A nanobody against the strands of an outer membrane protein

A tyrosine on a beta strand, offering both an aromatic ring and a hydroxyl, was the landmark of this site. The target was an outer membrane protein from Gammaproteobacteria, possibly just one domain of it, and the binder was a nanobody.

Target sequence: MRQLATYAALLAFLAPLAQADNLKAEVGAYRWSYDISGSVRYKSGNSADDIDVNDDLGYNDDNLNSYYVTFEHPLPVLPNIRISRTNIDSSANGRLGKTVNYGNNTFVVNDNVSSEVKLDQTDVTMYYQLFDTVLNVDLGLNAKYIDSRSRITGAISGTETADISGWVPMLYAGFGADLPFTGLSISADGSFAGYQDSTFYDYTLKASYITPWYLGVDVGYRAIRLNLDDFDNSYADIEFDGPFAGAHLKF

Starting nanobody: QVQLQESGGGLVQAGGSLTLSCAVSGLILILDVMGWFRQAPGKEREFVAAINLFTDRTYYTDSVKGRFTISRDNAKNTVFLQMNSLKPEDTAVYYCAAALSFKLYPLRRAEEYDYWGQGTQVTVSS

In silico complex, binder last:
């Protein structure tokens, strides 16, 4: 109830701004059902010290709500802006399949471990529509703000914590097509960052049914992949991926 | 340019409480994280606590969890460290520090902080 009233108030606030400035706005929300997979290693150059997030830590799947607002300007000189929020907050319990060095600790085989990952993300995307016909092509930049906490606690092996904050500049591209006579559209968009041997992907595939006025419904698939290769003694190949469903209002 | 000024240090008996303050002036909007570090004689500067200014999420070193609380007052541009149940091991010079939001960094590392205060002495007697 309070969340719905809050979102209604935000939408009512945004609508006059979009109309008054010949600025189109879109506000959307979706529920993302994602799987967590991959491995991590910290302060070890030996791949035998990799910790599997599924088999060792016990991660499986989780859900979150993601929200965004987009401002579009019809003039080609002004960039469009999207701001979105995605807060991953997952925890798991598991049992180590091997003895590993992780951070400043040695985690022993068969130790019972608990862990959490919090990855709060705010994306500020600025892009231009290169083609805006039945086919759409967007190019731009995305600045992803991260406030992250990762913690592993062993019953007998101790605790290791990593806290990371800051902005990640990323390249952005988007593609879309409206399917004539159906009210359907499809799109793919994503952001990419690379630094030396480390990479960060965040992409979305989406299908939408669009009503004549303000309401659209969306289904799709989102994936976030982080591949760290000796970034501050961290090695990681972690993926969050899965389907989503949601709705948006376009003014 | 950002300026940090600590206050509130002093002498206190073990088990006592003390509140440190860090007044922030200058270009505050570019700051990402503010934190407290401490340095005991003959030891390296160590992380104590931090607060993310965008999310209000707080972080603590394990030895102070449950005893110290970091907080802020946005109206006064001040960050606080409430220190309860003080131990002689907490004796150190406490520094307020601030990090810019222009990079991705591990927030527990002192090298990642761009602005530092002058420090305030906290002494816990047994």
């Amino acid at each position: 109830m309070r969340q719905l009233a809050t979102y209604a108030a935000l939408l009512a606030f945004l609508a006059p701004l979009a109309q008054a400035d010949n600025l189109k706005a879109e506000v959307g929300a979706y529920r993302w059902s994602y799987d967590i997979s991959g491995s991590v290693r910290y302060k070890s150059g030996n791949s035998a010290d990799d910790i599997d997030v599924n088999d060792d830590l016990g991660y499986n799947d989780d859900n979150l709500n993601s929200y965004y607002v987009t401002f579009e300007h019809p003039l080609p000189v002004l960039p469009n802006i999207r701001i979105s929020r995605t807060n991953i907050d997952s925890s798991a319990n598991g049992r180590l399949g091997k003895t590993v060095n992780y951070g400043n600790n040695t985690f022993v085989v068969n130790d019972n471990v608990s862990s959490e990952v919090k990855l709060d993300q705010t994306d500020v995307t600025m892009y231009y529509q290169l083609f805006d016909t039945v086919l759409n092509v967007d190019l731009g930049l995305n600045a992803k703000y991260i406030d992250s906490r990762s913690r592993i606690t062993g019953a007998i092996s101790g605790t290791e914590t990593a806290d990371i904050s800051g902005w990640v500049p990323m390249l952005y591209a988007g593609f879309g097509a409206d399917l004539p006579f159906t009210g359907l559209s499809i799109s793919a968009d994503g952001s990419f960052a690379g630094y030396q041997d480390s990479t960060f992907y965040d992409y979305t595939l989406k299908a939408s049914y669009i009503t004549p006025w303000y309401l659209g419904v969306d289904v799709g698939y989102r994936a976030i992949r982080l591949n760290l290769d000796d970034f501050d003694n961290s090695y990681a190949d972690i993926e969050f991926d899965g389907p989503f469903a949601g709705a948006h209002l376009k003014f | 340019q950002v300026q940090l000024q600590e206050s509130g240090g002093g002498l206190v008996q073990a088990g006592g409480s003390l509140t440190l303050s860090c007044a922030v002036s200058g270009l505050i909007l570019i700051l990402d994280v503010m934190g407290w570090f401490r340095q005991a004689p003959g030891k390296e500067r160590e992380f104590v606590a931090a607060i993310n200014l965008f999310t209000d999420r707080t972080y603590y070193t394990d030895s102070v969890k449950g005893r110290f609380t970091i907080s802020r007052d946005n109206a006064k541009n001040t960050v606080f460290l409430q220190m309860n149940s003080l131990k002689p091991e907490d004796t150190a010079v406490y520094y307020c520090a601030a990090a810019l939001s222009f990079k991705l960094y591990p927030l527990r590392r002192a090298e990642e902080y761009d602005y530092w205060g002058q420090g305030t002495q906290v002494t816990v007697s047994s």

All structures and binding outcomes here were computed, and none was checked by experiment. Numbering runs sequentially along each chain, without an antibody scheme.

That tyrosine, the target's Tyr145, was initially surrounded by the binder's Asp32 from CDR1 and Asn52 and Phe54 from CDR2. CDR3 lay alongside a neighboring target strand, making backbone hydrogen bonds to Asp163 and Ser165, while its Leu104 rested against the target's Ile146, Ile164, Val168 and Phe231. Each round altered the best design so far, the working design, and was judged against it.

The first round tried P106L in CDR3, where the proline only grazed the target's Asp163, Ile164 and Asp232. The verdict was probably a better binder. Leucine settled against Ile164, and its longer hydrophobic side chain presumably covered a surface that proline could hardly reach. Leu106 was carried forward.

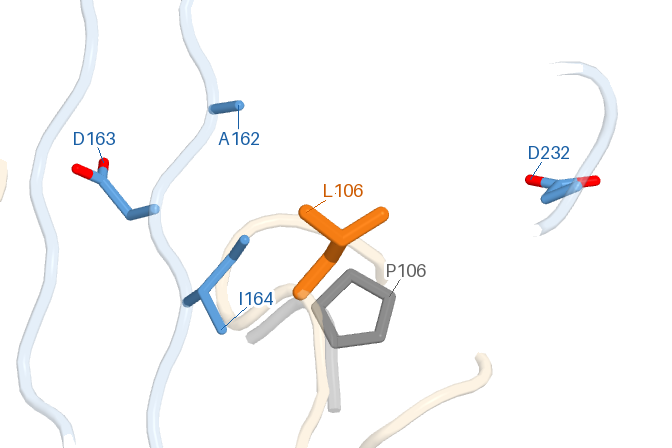
P106L beside the target's Asp163, Ile164 and Asp232, with the old side chain in gray, the new one in orange and target residues in blue. These views use one predicted model apiece and draw its polar contacts as dashes; the description keeps to bonds found in a majority of the models.

Round two combined D32N with R108M. The binder's Asp32 had lain against Tyr145 and hydrogen bonded to it and Ser165, while Arg108 in CDR3 had touched the target's Thr161 and formed a salt bridge with Asp163. The pair was predicted to be severely detrimental to binding. No reliable complex emerged to inspect. Methionine cannot make that salt bridge, but either replacement could have been responsible, and both were dropped.

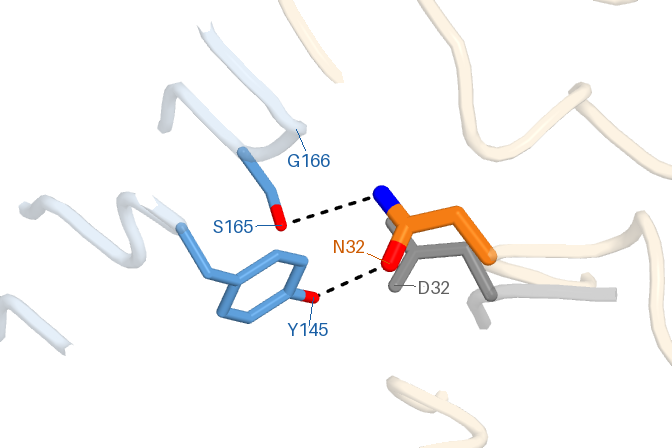
D32N with the target's Tyr145, Ser165 and Gly166.

Next came N52F and K103N. The binder's Asn52 had hydrogen bonded to Tyr145 and Ser165, and Lys103 in CDR3 had brushed the target from Ser165 to Trp167. When these were modeled, the complex was greatly destabilized, leaving no trustworthy pose. A rigid phenyl ring may have been too bulky at position 52, though its effect could not be separated from that of K103N. The working design stood.

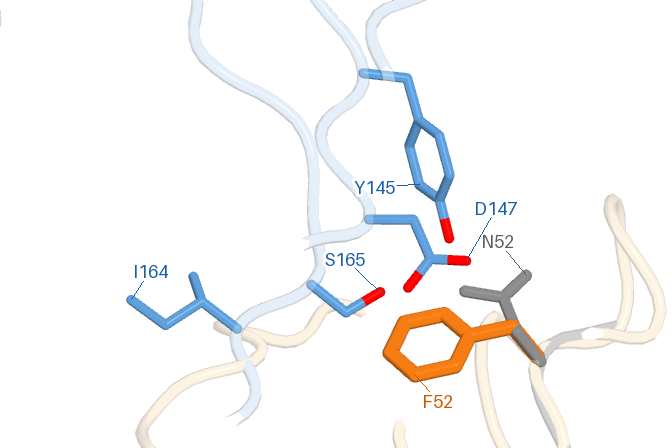
N52F laid onto the earlier design's pose, near the target's Tyr145, Asp147 and Ser165.

Round four tested D32N alone, replacing the aspartate that linked the target's Tyr145 and Ser165. The predicted complex seemed far more loosely bound. Asparagine kept the hydrogen bond and packing with Tyr145 but lost the bond to Ser165, which the binder's Leu104 now touched. An amide has a donor where a carboxylate has an acceptor, and that may have unsettled the network in this setting, although so small a change hardly explained so large a loss. It was not kept.

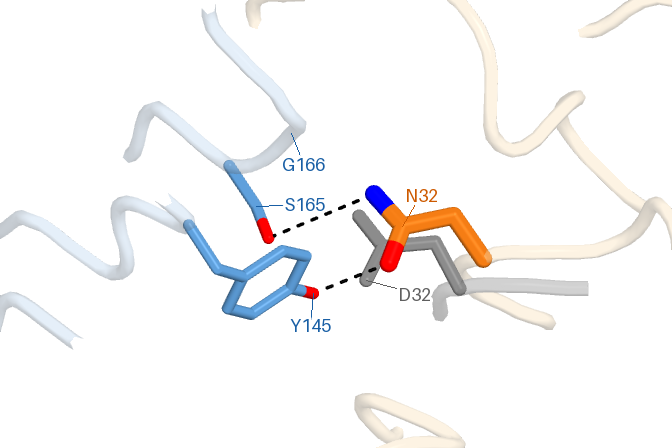
D32N near the target's Tyr145, Ser165 and Gly166.

Round five paired D32N with K103G, changing that same aspartate and the lysine that skimmed the target's Ser165, Gly166 and Trp167. In a word, the prediction was worse. Here Asn32 retained the aspartate's contacts, Gly103 made a backbone hydrogen bond with Trp167, and the binder's Phe54 reached that tryptophan too. Elsewhere, the binder lost Thr55's hydrogen bond to Asp147, Asp62's salt bridge to Arg151 and Tyr105's packing on Ser165. Those scattered losses may have outweighed the gains, and the pair was set aside.

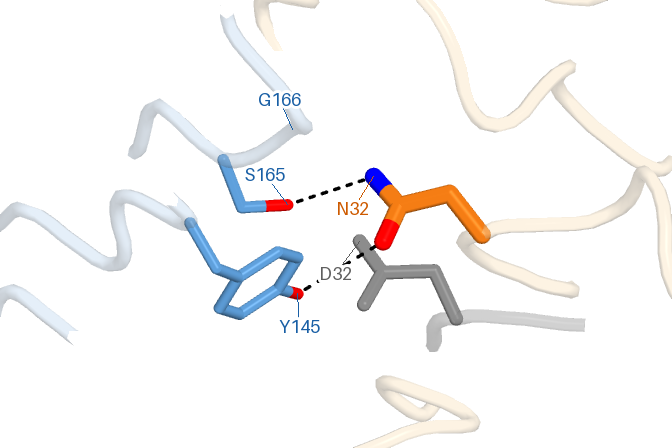
D32N and the target's Tyr145, Ser165 and Gly166.

Round six made T58E in CDR2, where threonine had only slight contact with the target's Arg149. This was probably a neutral change for binding. Glutamate stayed just as distant and formed no salt bridge, suggesting that the position was too peripheral to exploit the opposite charge. Thr58 remained.

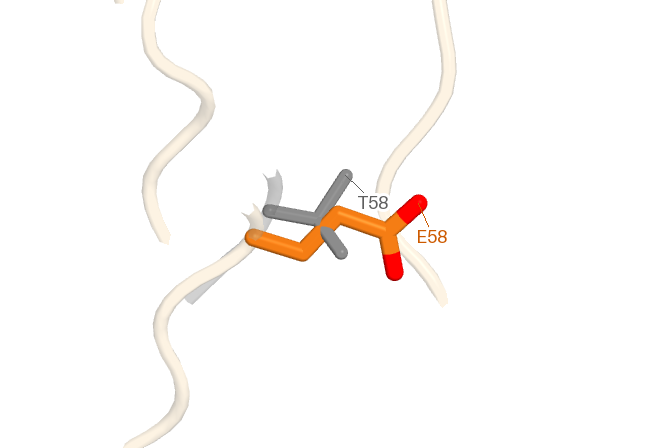
T58E, with no target residue close enough to be drawn.

D32E and Y59L followed together. Asp32 had bonded to the target's Tyr145 and Ser165, while Tyr59 in CDR2 had hydrogen bonded to Asp147 and leaned on Asp163. Applied to this binder, they were predicted to be very harmful, and no credible pose was found. Glutamate's extra methylene may have overshot a closely spaced polar site, but the leucine could also have contributed. Neither was retained.

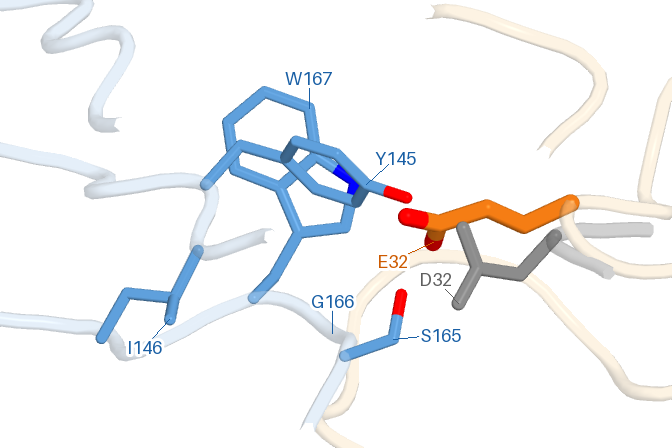
D32E laid onto the earlier design's pose, near the target's Tyr145, Ser165 and Trp167.

Round eight tried T55S in CDR2, where threonine hydrogen bonded to the target's Asp147. When it was modeled, the complex was essentially unaffected. Serine gave up the bond and came only within glancing distance of Gln3 and Asp147, so that bond apparently contributed little by itself. The working design kept threonine.

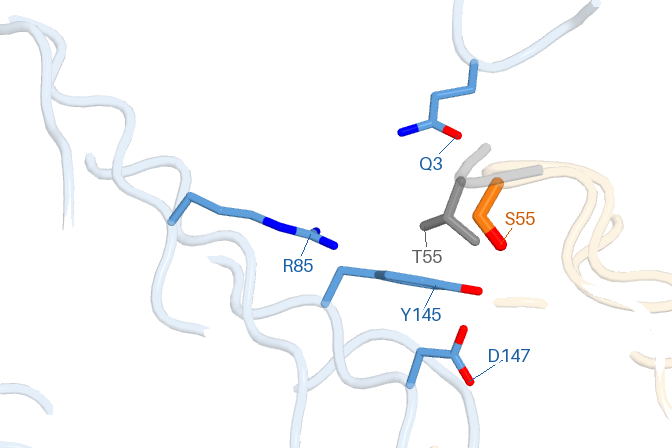
T55S among the target's Gln3, Arg85, Tyr145 and Asp147.

Round nine combined F54Y and T55K, changing the ring that lay on the target's Tyr145 and the threonine bonded to Asp147. The modeled complex seemed more loosely bound. Tyr54 preserved the packing and added a hydrogen bond to Trp167. Lys55 formed a salt bridge with Asp147 but also approached the target's Arg85, and the binder's Asp62 lost its bridge to Arg151. Repulsion from Arg85 may have offset the new bonds, though neither replacement was tested alone. Both were discarded.

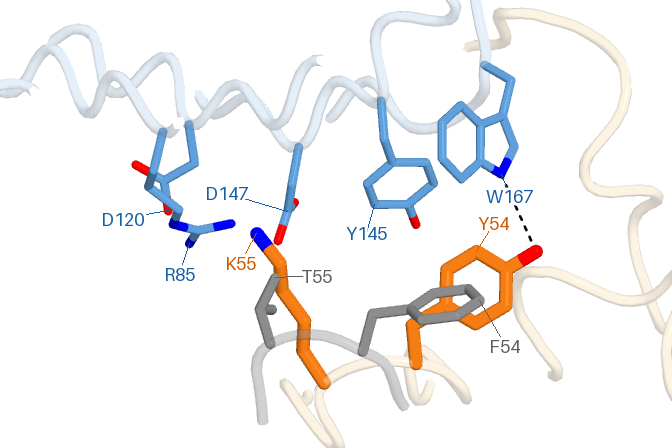
F54Y and T55K with the target's Arg85, Tyr145, Asp147 and Trp167.

Round ten brought K103G and Y105R into CDR3. Lys103 had made only light contact around the target's Trp167, while Tyr105 had rested on Ser165 and bonded to it through the backbone. The one-word prediction was better. Gly103 made a backbone hydrogen bond with Trp167, Arg105 kept the one to Ser165, and the binder's Phe102 came to rest on Pro169. Glycine's flexibility plausibly let the loop pair further along the target strand. Since K103G had also appeared in an unfavorable pair, the credit belonged to this combination, which entered the working design.

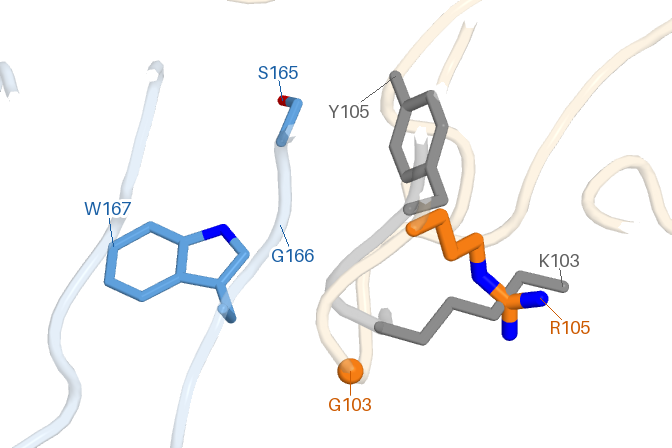
K103G and Y105R alongside the target's Ser165, Gly166 and Trp167.

Round eleven tested S101D, at a CDR3 serine whose backbone now hydrogen bonded to the target's Trp167. This was probably a much worse binder. Aspartate lost the bond and scarcely met Trp167, and the binder's Phe102 left Pro169, although Leu106 gained contact with the target's Tyr42. The larger, charged side chain likely disturbed this end of the strand pairing. Ser101 stayed.

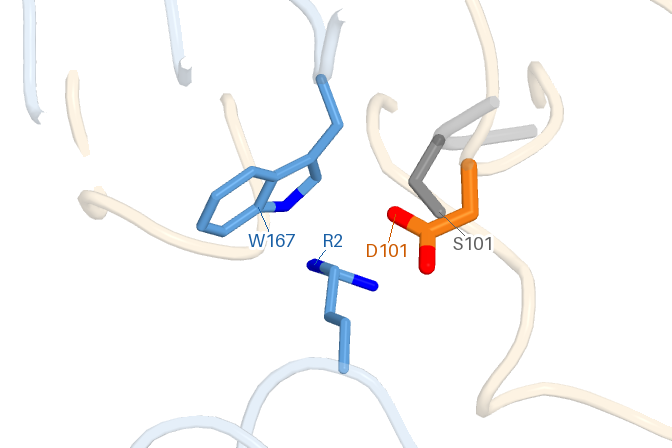
S101D with the target's Arg2 and Trp167.

Round twelve made N52L, replacing the CDR2 asparagine that hydrogen bonded to the target's Tyr145. It was predicted to be beneficial for binding. Leucine traded that bond for packing against Asp147 and Ser165. The binder's Tyr59 also gained contact with Arg149, while Arg57 drew near the like-charged Arg85. A snug fit apparently mattered more here than polarity, with leucine perhaps fitting where phenylalanine had been too large. Leu52 was adopted.

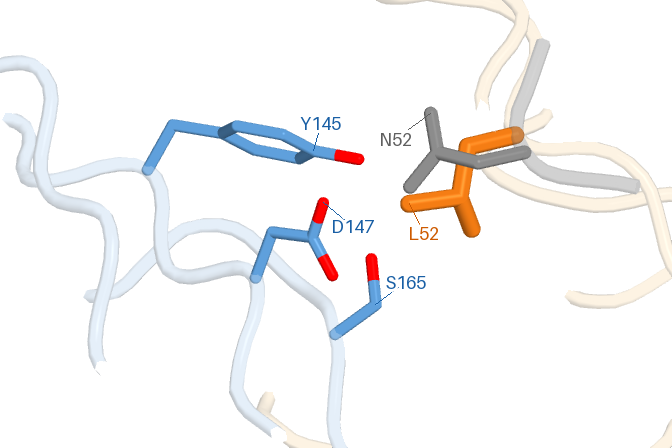
N52L beside the target's Tyr145, Asp147 and Ser165.

Round thirteen joined D32N with F102W. Asp32 still bonded to the target's Tyr145 and Ser165, and Phe102 in CDR3 lay on Pro169. When the pair was modeled, the complex was stabilized. Asn32 preserved the aspartate's contacts, Trp102 spread across the target's Ala143, Trp167 and Pro169, and the binder's Leu106 gained contact with Asp232. The broader indole was a plausible source of the gain, given the earlier results with D32N. However, F102W was never isolated, and the changed surroundings may have suited asparagine. Both were carried forward.

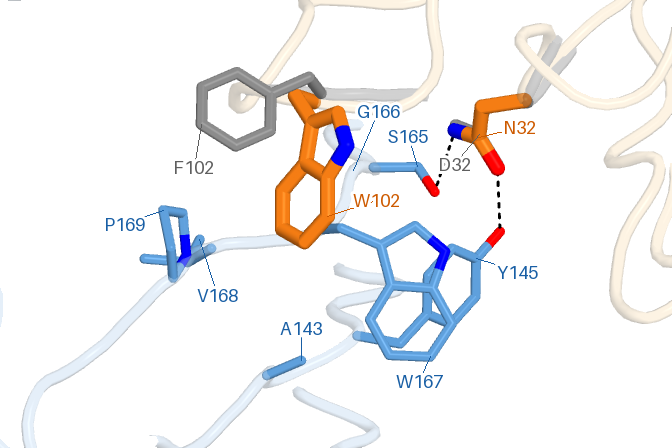
D32N and F102W with the target's Ala143, Tyr145, Ser165, Trp167 and Pro169.

Round fourteen tried S101G and R105E, at binder residues whose backbones bonded to the target's Trp167 and Ser165, respectively. The predicted complex seemed much more loosely bound. Those bonds survived, and only Leu106's contact with the target's Tyr42 was lost, so the contacts did not explain the size of the drop. Glycine may have loosened the loop, or glutamate may have been unwelcome near the target's Asp163 and Asp232. The working design was unchanged.

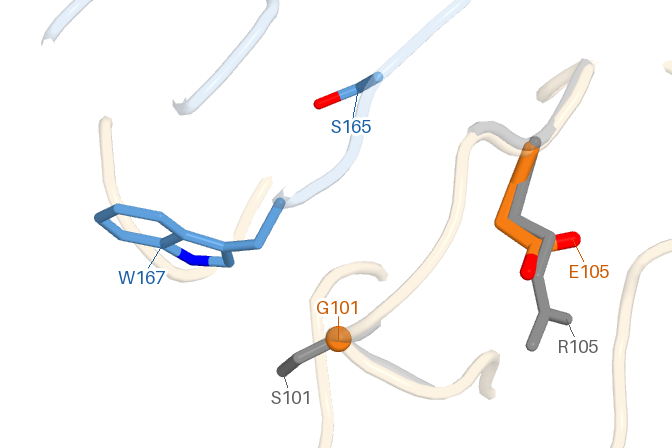
S101G and R105E beside the target's Ser165 and Trp167.

Round fifteen combined Y59P and E112D. Tyr59 had hydrogen bonded to the target's Asp147 and lain against Arg149 and Asp163, while Glu112 in CDR3 had touched the like-charged Asp232. The prediction, in a word, was neutral. Pro59 kept only the Asp163 contact, and Asp112 remained near Asp232 without packing on it. The binder's Thr55 picked up Tyr145 and bonded to Asp147, while Arg57 lost its salt bridge to Asp120 and approached Arg149. Leu106 and Arg108 also shed some packing. Gains and losses may have roughly canceled, and the pair was not adopted.

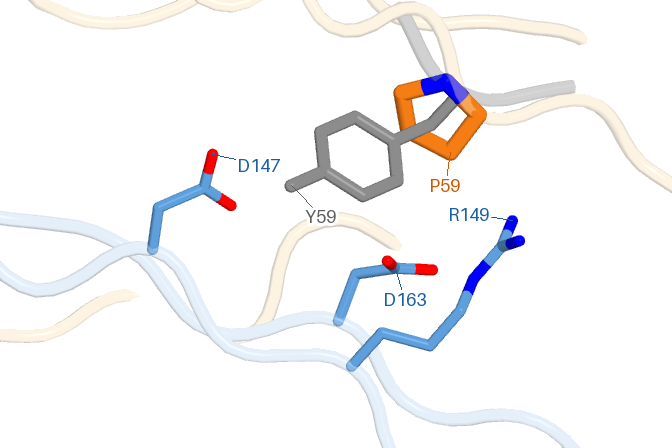
Y59P near the target's Asp147, Arg149 and Asp163.

The best design was therefore the one from round thirteen, carrying D32N, N52L, F102W, K103G, Y105R and P106L. It was predicted to bind far better than the starting nanobody, with a confidently modeled interface.

Final nanobody: QVQLQESGGGLVQAGGSLTLSCAVSGLILILNVMGWFRQAPGKEREFVAAILLFTDRTYYTDSVKGRFTISRDNAKNTVFLQMNSLKPEDTAVYYCAAALSWGLRLLRRAEEYDYWGQGTQVTVSS

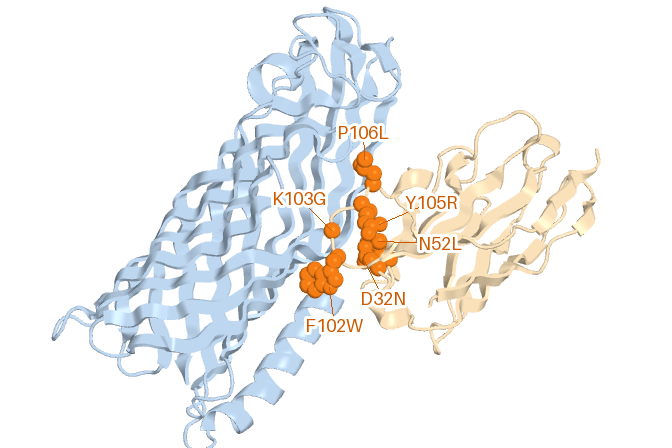
The whole final complex, with the target in pale blue, the binder in pale orange and side chains that differ from the start as orange spheres.

For this target, the predictions favored a CDR3 that paired its backbone with the strand at Asp163, Ser165 and Trp167, using binder positions 107, 105, 103 and 101. Serine suited 101, and glycine at 103 worked alongside arginine at 105. Hydrophobic side chains reinforced the pairing: Trp102 over the target's Ala143, Trp167 and Pro169, Leu104 against Ile146, Ile164, Val168 and Phe231, and Leu106 on Tyr42 and Ile164. Around the target's Tyr145, the models favored leucine at binder position 52, retained phenylalanine at 54, and accepted a short polar residue at 32, with asparagine succeeding only in the later design alongside Trp102. The binder's Arg57 and Arg108 supplied salt bridges to the target's Asp120, Asp147 and Asp163, while positions 58, 59 and 112 looked more forgiving.

The clearest things to avoid were aspartate at binder position 101 and D32N alone in the early design. Glutamate at 32 or 105, phenylalanine at 52, lysine at 55, glycine at 101 and methionine at 108 also warranted caution, although each was predicted to hurt only as part of a pair.